Designing a minibinder against Peptidase M54

The site on this target, Peptidase M54 from the TACK group, mixes nonpolar side chains with charged residues and exposed backbone. The chemical problem is to cover the oily surface without stranding polar groups away from water or a partner. All binding effects described here are predicted from computed structures, and nothing has been measured.

Target sequence: MRRCLRVRIKGNCSEKLISALKIASEVVPELCFFFSDINSEYELIVGKEEPLKGASGLFDIPRKTAYVVELDGKYRLSRAILHEIGHMFGLSHCKNRNCVMNELSCLDDSYPELCHACRSTLREEIARSI

Starting binder sequence: MSRDELLKKFFNEVDEALEEFLDEYGDDGDSEEIEEELEELFTERVEDFFDKYFGDEDDEDDSESLREALYNLAWFVLNEHGFRFDFSKRRKR

A model of the two together, with the target as the first chain:
Amino acid sequence: MRRCLRVRIKGNCSEKLISALKIASEVVPELCFFFSDINSEYELIVGKEEPLKGASGLFDIPRKTAYVVELDGKYRLSRAILHEIGHMFGLSHCKNRNCVMNELSCLDDSYPELCHACRSTLREEIARSI
Amino acid sequence: MSRDELLKKFFNEVDEALEEFLDEYGDDGDSEEIEEELEELFTERVEDFFDKYFGDEDDEDDSESLREALYNLAWFVLNEHGFRFDFSKRRKR
Repeated sequence: MRRCLRVRIKGNCSEKLISALKIASEVVPELCFFFSDINSEYELIVGKEEPLKGASGLFDIPRKTAYVVELDGKYRLSRAILHEIGHMFGLSHCKNRNCVMNELSCLDDSYPELCHACRSTLREEIARSI
Repeated sequence: MSRDELLKKFFNEVDEALEEFLDEYGDDGDSEEIEEELEELFTERVEDFFDKYFGDEDDEDDSESLREALYNLAWFVLNEHGFRFDFSKRRKR
């Protein structure tokens, strides 16, 4: 069977979050999200308040943890999730306005996309971690 | 019980159901038969859970959103084990 990167979800489980995670898995099939209380190497924490004023997320590469605010809109939230996971795997901001790694990506409530370069890099980094 | 708690409860229930199914199945079955049985089992689990805990929901948009969430949770459990079903056809009946 295909192996995937397991990412534990910590936070309030809502219809919007579940939809956003499903979309993220459609965009990056190598991501497998789960909700049980089993320890995992990779974690995504979803909270209701900005960690810093004006910031919709954070990441911690050594702890393999990403944090996102539960934004209004499933596509905005999915873009924020993929954006912080991308940073967690070492991706920098992208100049492509359509790529989730763009600095302003979470302002756009449309289906998330990764440009070819960011997609290739992210998939390579995930493969090294499986 | 809150909606958050119910959705997590469902995830755990289908996770356990999949483990029990796989323990009974073993490694020597026909993959097409297994996938058909899993699709039927998890569809029944979603609809039974929805009827039990969300059957009183009178907002049609909220009701559809909750049903979709349950199917997506089942999808996450199955996908982690390499089973990729398209439940979207069932949501349009």

The 93-residue binder meets the target mainly through helices 1 and 3. Each mutant carries one binder edit and is compared with the parent, meaning the best design so far.

Should I expect Leu7 to His to leave binding intact, or change it?

Prediction: Leave it intact. On helix 1, leucine rests against target Cys13 and Ile18. Histidine keeps both, touches target Glu15 and hydrogen bonds to the Cys13 backbone. The new bond may only repay the cost of removing water from a polar ring. The parent stays.

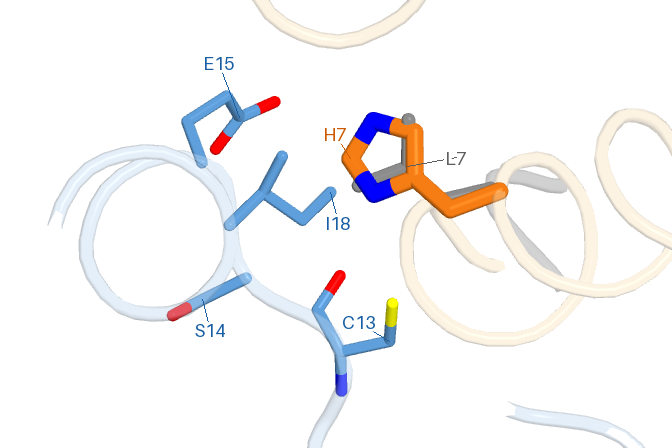
Leu7 to His, with the old side chain gray, the new one orange, and target Cys13, Ser14, Glu15 and Ile18 blue. In every panel, a dashed line is a polar contact in that particular model; the text goes by what most predictions agree on, which may be fewer bonds.

Does Leu73 to Phe damage predicted binding?

Prediction: It does; binding suffers greatly. Leucine on helix 3 lies against target Ile18 and Phe35. Phenylalanine keeps Ile18 but trades Phe35 for Glu15, and the binder shifts, pulling its Asp4 and Leu7 off target Cys13. The ring is probably too bulky here, and leucine stays.

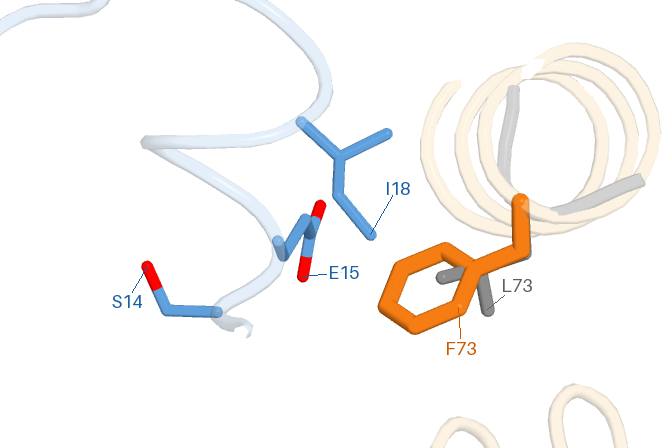
Leu73 to Phe near target Ser14, Glu15 and Ile18, with the parent overlaid on the mutant's pose.

Does the Leu66 to Lys mutant represent an improvement in modelled binding?

Prediction: No, a large regression. Leucine on helix 3 leans on target Glu15. Lysine, despite its complementary charge, finds no lasting partner, and the binder moves, its Asp4 and Leu7 again leaving target Cys13. Leucine, which is kept, may help hold the helices in position.

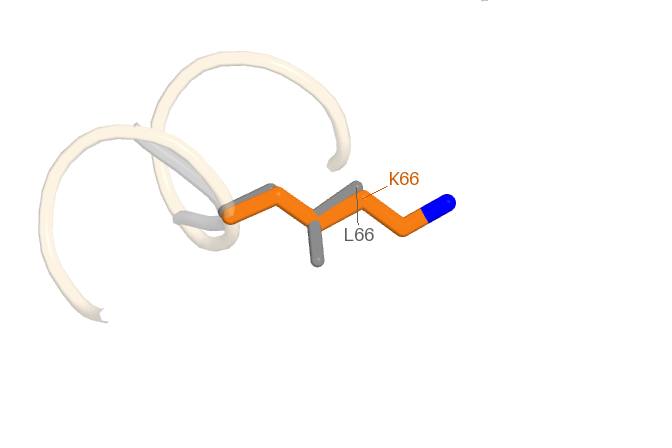
Leu66 to Lys, with the parent overlaid on the mutant's pose and no target residue near enough to draw.

Should I expect Phe76 to Leu to preserve binding, or change it?

Prediction: Change it, for the better. Phenylalanine on helix 3 reaches target Leu21, Lys22, Phe33 and Phe35, while leucine keeps only Leu21 and Lys22. Elsewhere, binder Lys8 gains target Phe35, binder Trp75 gains target Glu26, and binder Asn72 hydrogen bonds to target Lys22. A smaller side chain may let its neighbors settle better. This mutant becomes the parent.

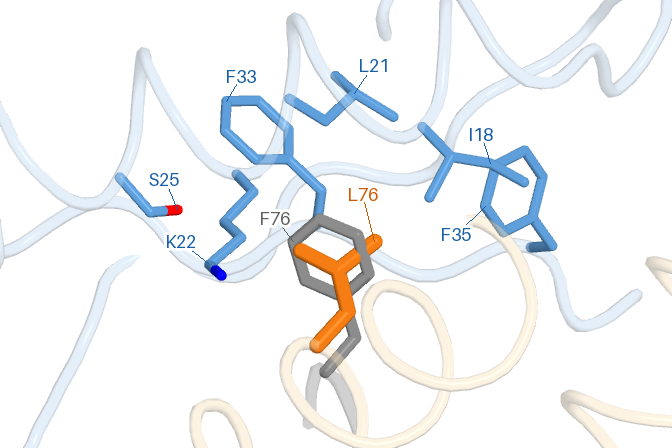
Phe76 to Leu among target Ile18, Leu21, Lys22, Ser25, Phe33 and Phe35.

Does Leu76 to Ala harm computed binding?

Prediction: It does; binding suffers severely. Leucine sits against target Leu21 and Lys22, but with alanine the binder cannot be placed reliably. A methyl group is probably too small to fill this space, so the parent keeps leucine.

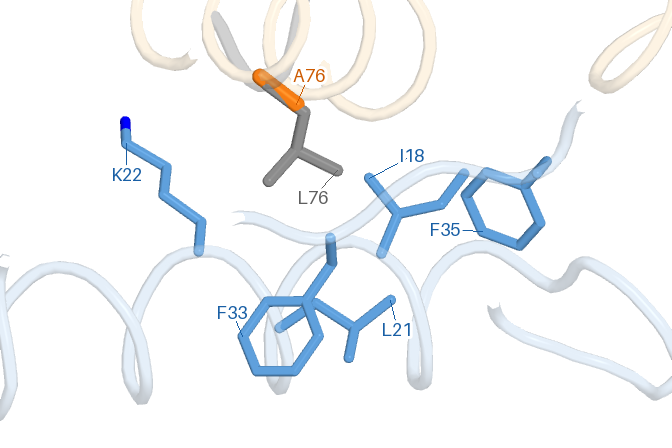
Leu76 to Ala, overlaid on the parent's pose, with target Ile18, Leu21, Lys22, Phe33 and Phe35.

Is the Ala69 to Trp mutant an improvement in predicted binding?

Prediction: No, a large regression. Alanine on helix 3 lies against target Glu15, and tryptophan leaves no trustworthy bound arrangement. The likely reason is that the surfaces approach too closely to admit an indole ring. Alanine stays.

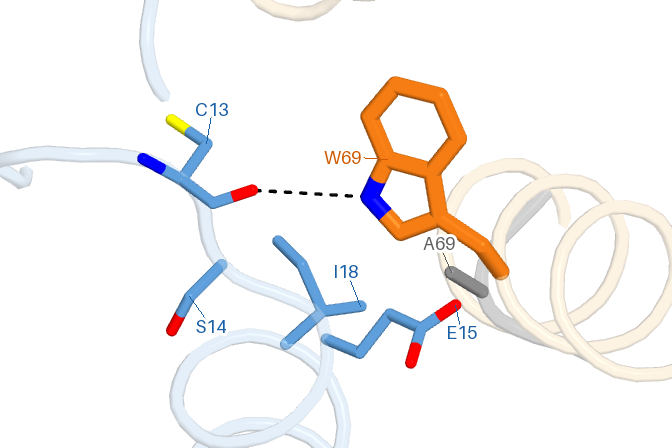
Ala69 to Trp beside target Cys13, Ser14, Glu15 and Ile18.

Should I expect Leu7 to Asn to leave binding intact, or alter it?

Prediction: Leave it intact. In this parent, leucine touches target Cys13. Asparagine also reaches target Ile18 and hydrogen bonds to Glu15 and the Cys13 backbone. However, binder Asp4 and Lys8 lose their hydrogen bonds to the target backbone, which may cancel the gain. The edit is dropped.

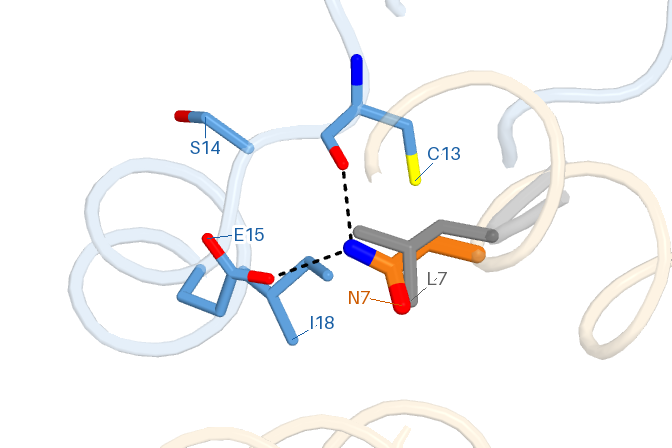
Leu7 to Asn beside target Cys13, Ser14, Glu15 and Ile18.

Does Glu80 to Phe damage modelled binding?

Prediction: It doesn't; binding is stable. Glutamate on helix 3 forms a salt bridge with target Arg6 and touches Cys32. Phenylalanine instead lies against target Arg6 and Phe34, apparently an even exchange of charge pairing for packing. The parent is unchanged.

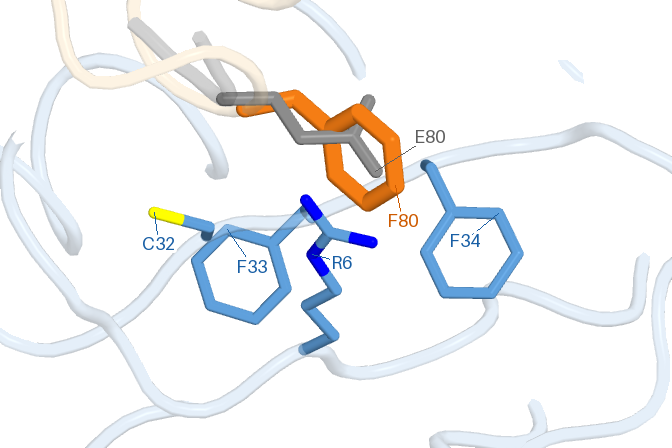
Glu80 to Phe with target Arg6, Cys32, Phe33 and Phe34.

Does the Trp75 to Gln mutant improve predicted binding?

Prediction: No; binding is neither better nor worse. Tryptophan on helix 3 spans target Lys22, Ser25 and Glu26, whereas glutamine keeps only Lys22. That lysine's hydrogen bond passes from binder Asn72 to binder Ser88. The ring's broad coverage seems dispensable, though the parent retains it.

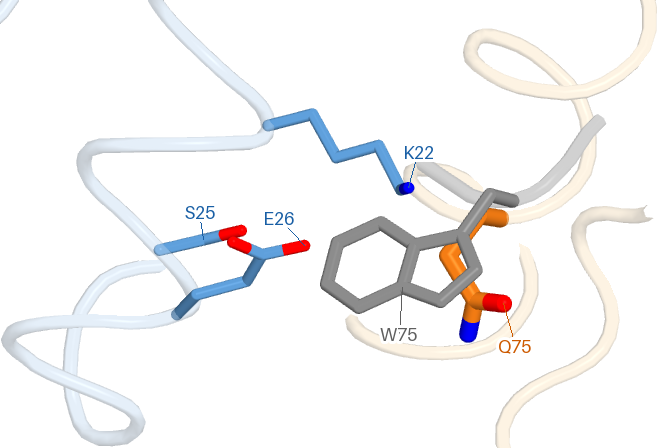
Trp75 to Gln with target Lys22, Ser25 and Glu26.

Should I expect Arg3 to Gln to leave binding intact, or change it?

Prediction: Leave it intact. Arginine on helix 1 forms a salt bridge with target Glu15, which glutamine only grazes. Meanwhile Glu15 gains a hydrogen bond from binder Ser65 and is no longer near the like charge of binder Asp62, possibly compensating. Arginine stays.

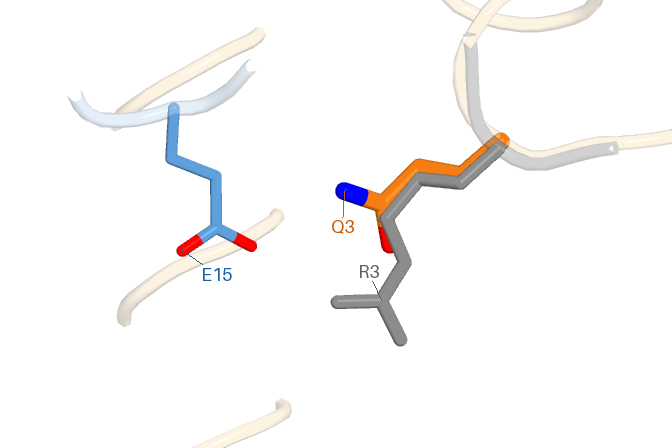
Arg3 to Gln beside target Glu15.

Does Asn72 to Gln weaken computed binding?

Prediction: It doesn't; binding holds steady. Asparagine on helix 3 hydrogen bonds to target Lys22. The longer glutamine still touches Lys22 but bonds to target Ser19 instead. One polar partner seems as useful as the other, and the edit is not kept.

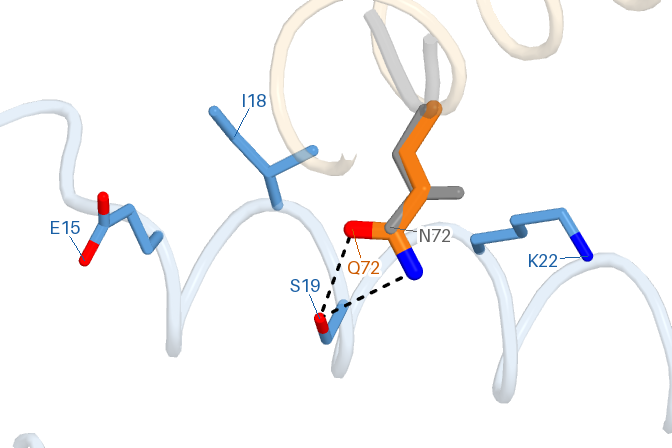
Asn72 to Gln among target Glu15, Ile18, Ser19 and Lys22.

Does the Glu80 to Asn mutant represent an improvement in predicted binding?

Prediction: Yes, an improvement. Asparagine gives up the salt bridge to target Arg6, keeps Cys32, adds Phe34 and hydrogen bonds to the backbone of Phe33. Binder Arg84 also ceases to crowd the like-charged target Arg2. Since phenylalanine here reaches Phe34 without benefit, the short amide's bond to the target strand may be what matters. This mutant becomes the parent, carrying Leu76 too.

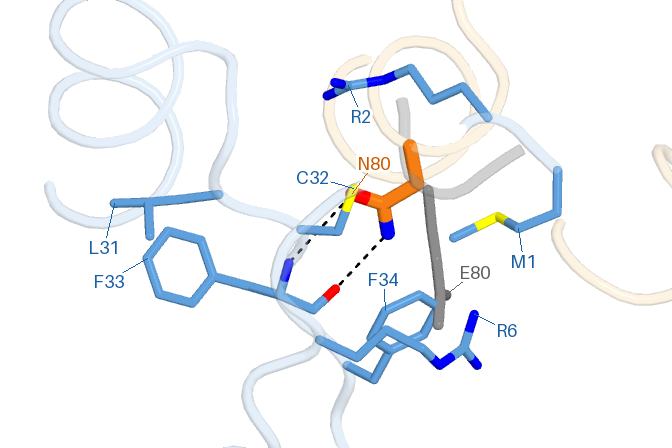
Glu80 to Asn with target Arg2, Arg6, Cys32, Phe33 and Phe34.

Should I expect Leu7 to Tyr to preserve binding, or change it?

Prediction: Preserve it. Tyrosine keeps leucine's contacts with target Cys13 and Ile18 and adds packing and a hydrogen bond with Glu15. Together with histidine and asparagine, this suggests a roomy position where extra polar bonds earn little. Leucine stays.

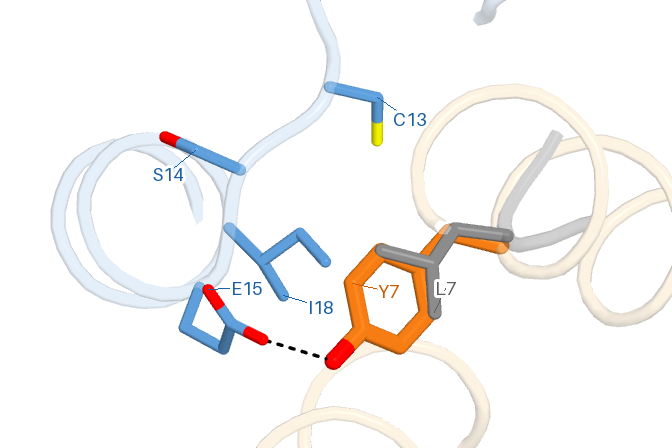
Leu7 to Tyr beside target Cys13, Ser14, Glu15 and Ile18.

Does His81 to Phe damage modelled binding?

Prediction: It doesn't; binding is stable. Either ring on helix 3 rests against target Met1, so histidine's nitrogens appear unnecessary there. Binder Arg84 gains a hydrogen bond to the backbone of target Ser25, while binder Leu76 loses target Lys22. The parent stands.

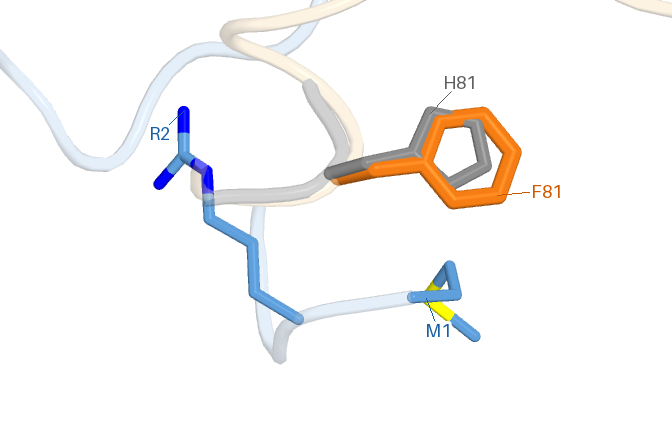
His81 to Phe with target Met1 and Arg2.

Is the Asn79 to Leu mutant an improvement in computed binding?

Prediction: No, a regression. Leucine keeps this helix 3 position's backbone hydrogen bond to target Arg2 and adds contacts with target Lys22, Ser25 and Glu26. But binder Asn72 loses its bond to Lys22, binder Trp75 loses Ser25, and binder Leu7 loses target Ile18. Leucine may be displacing better-placed neighbors, and it is not kept.

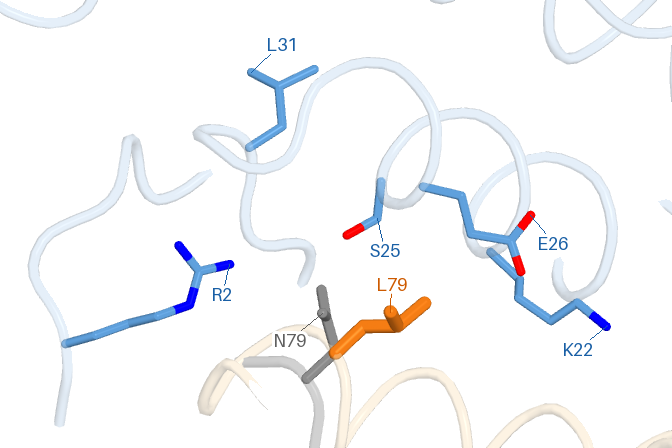
Asn79 to Leu among target Arg2, Lys22, Ser25, Glu26 and Leu31.

Should I expect Arg3 to Gln, now alongside Asn80, to leave binding intact, or change it?

Prediction: Leave it intact. The salt bridge with target Glu15 again dwindles to a faint touch, and binder Asp62 again ends up clear of that glutamate. Lost attraction and relieved repulsion may balance. Arginine stays.

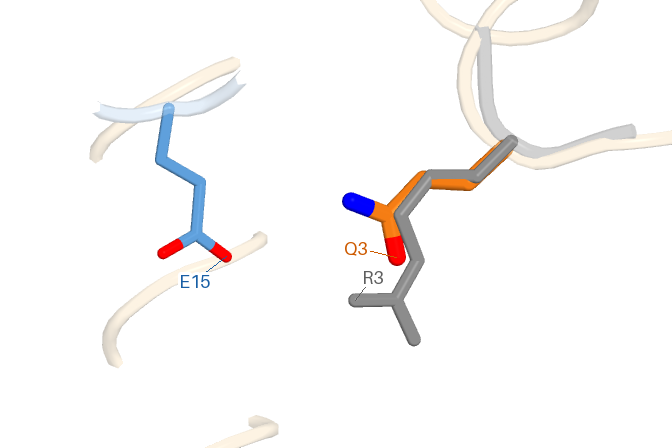
Arg3 to Gln in the Asn80 parent, beside target Glu15.

The best design overall carries Phe76 to Leu and Glu80 to Asn, and is predicted to bind better than the starting binder.

Final binder sequence: MSRDELLKKFFNEVDEALEEFLDEYGDDGDSEEIEEELEELFTERVEDFFDKYFGDEDDEDDSESLREALYNLAWLVLNNHGFRFDFSKRRKR

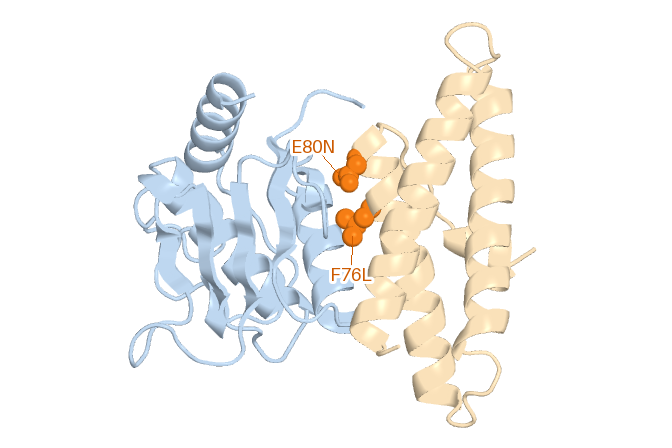
The whole final complex, with the target pale blue, the binder pale orange, and the edited Leu76 and Asn80 side chains as orange spheres.

The predictions favor a close match of size along binder helix 3. That means alanine at 69 against target Glu15, leucine at 73 against target Ile18 and Phe35, and leucine at 76 against target Leu21 and Lys22. Leucine is also favored over lysine at 66, although it makes no steady target contact in the final design. At 80, the preferred side chain is a short neutral amide that reaches the backbone of target Phe33. Binder positions 3, 7, 72, 75 and 81 line the interface but accept the alternatives tried with little predicted change.

The edits to avoid, on these predictions, are large rings at 69 or 73, lysine at 66, alanine or a return to phenylalanine at 76, and leucine at 79. Added contacts alone do not reliably raise predicted affinity here, and a side chain seems to help most when it fits its own space and leaves its neighbors well placed.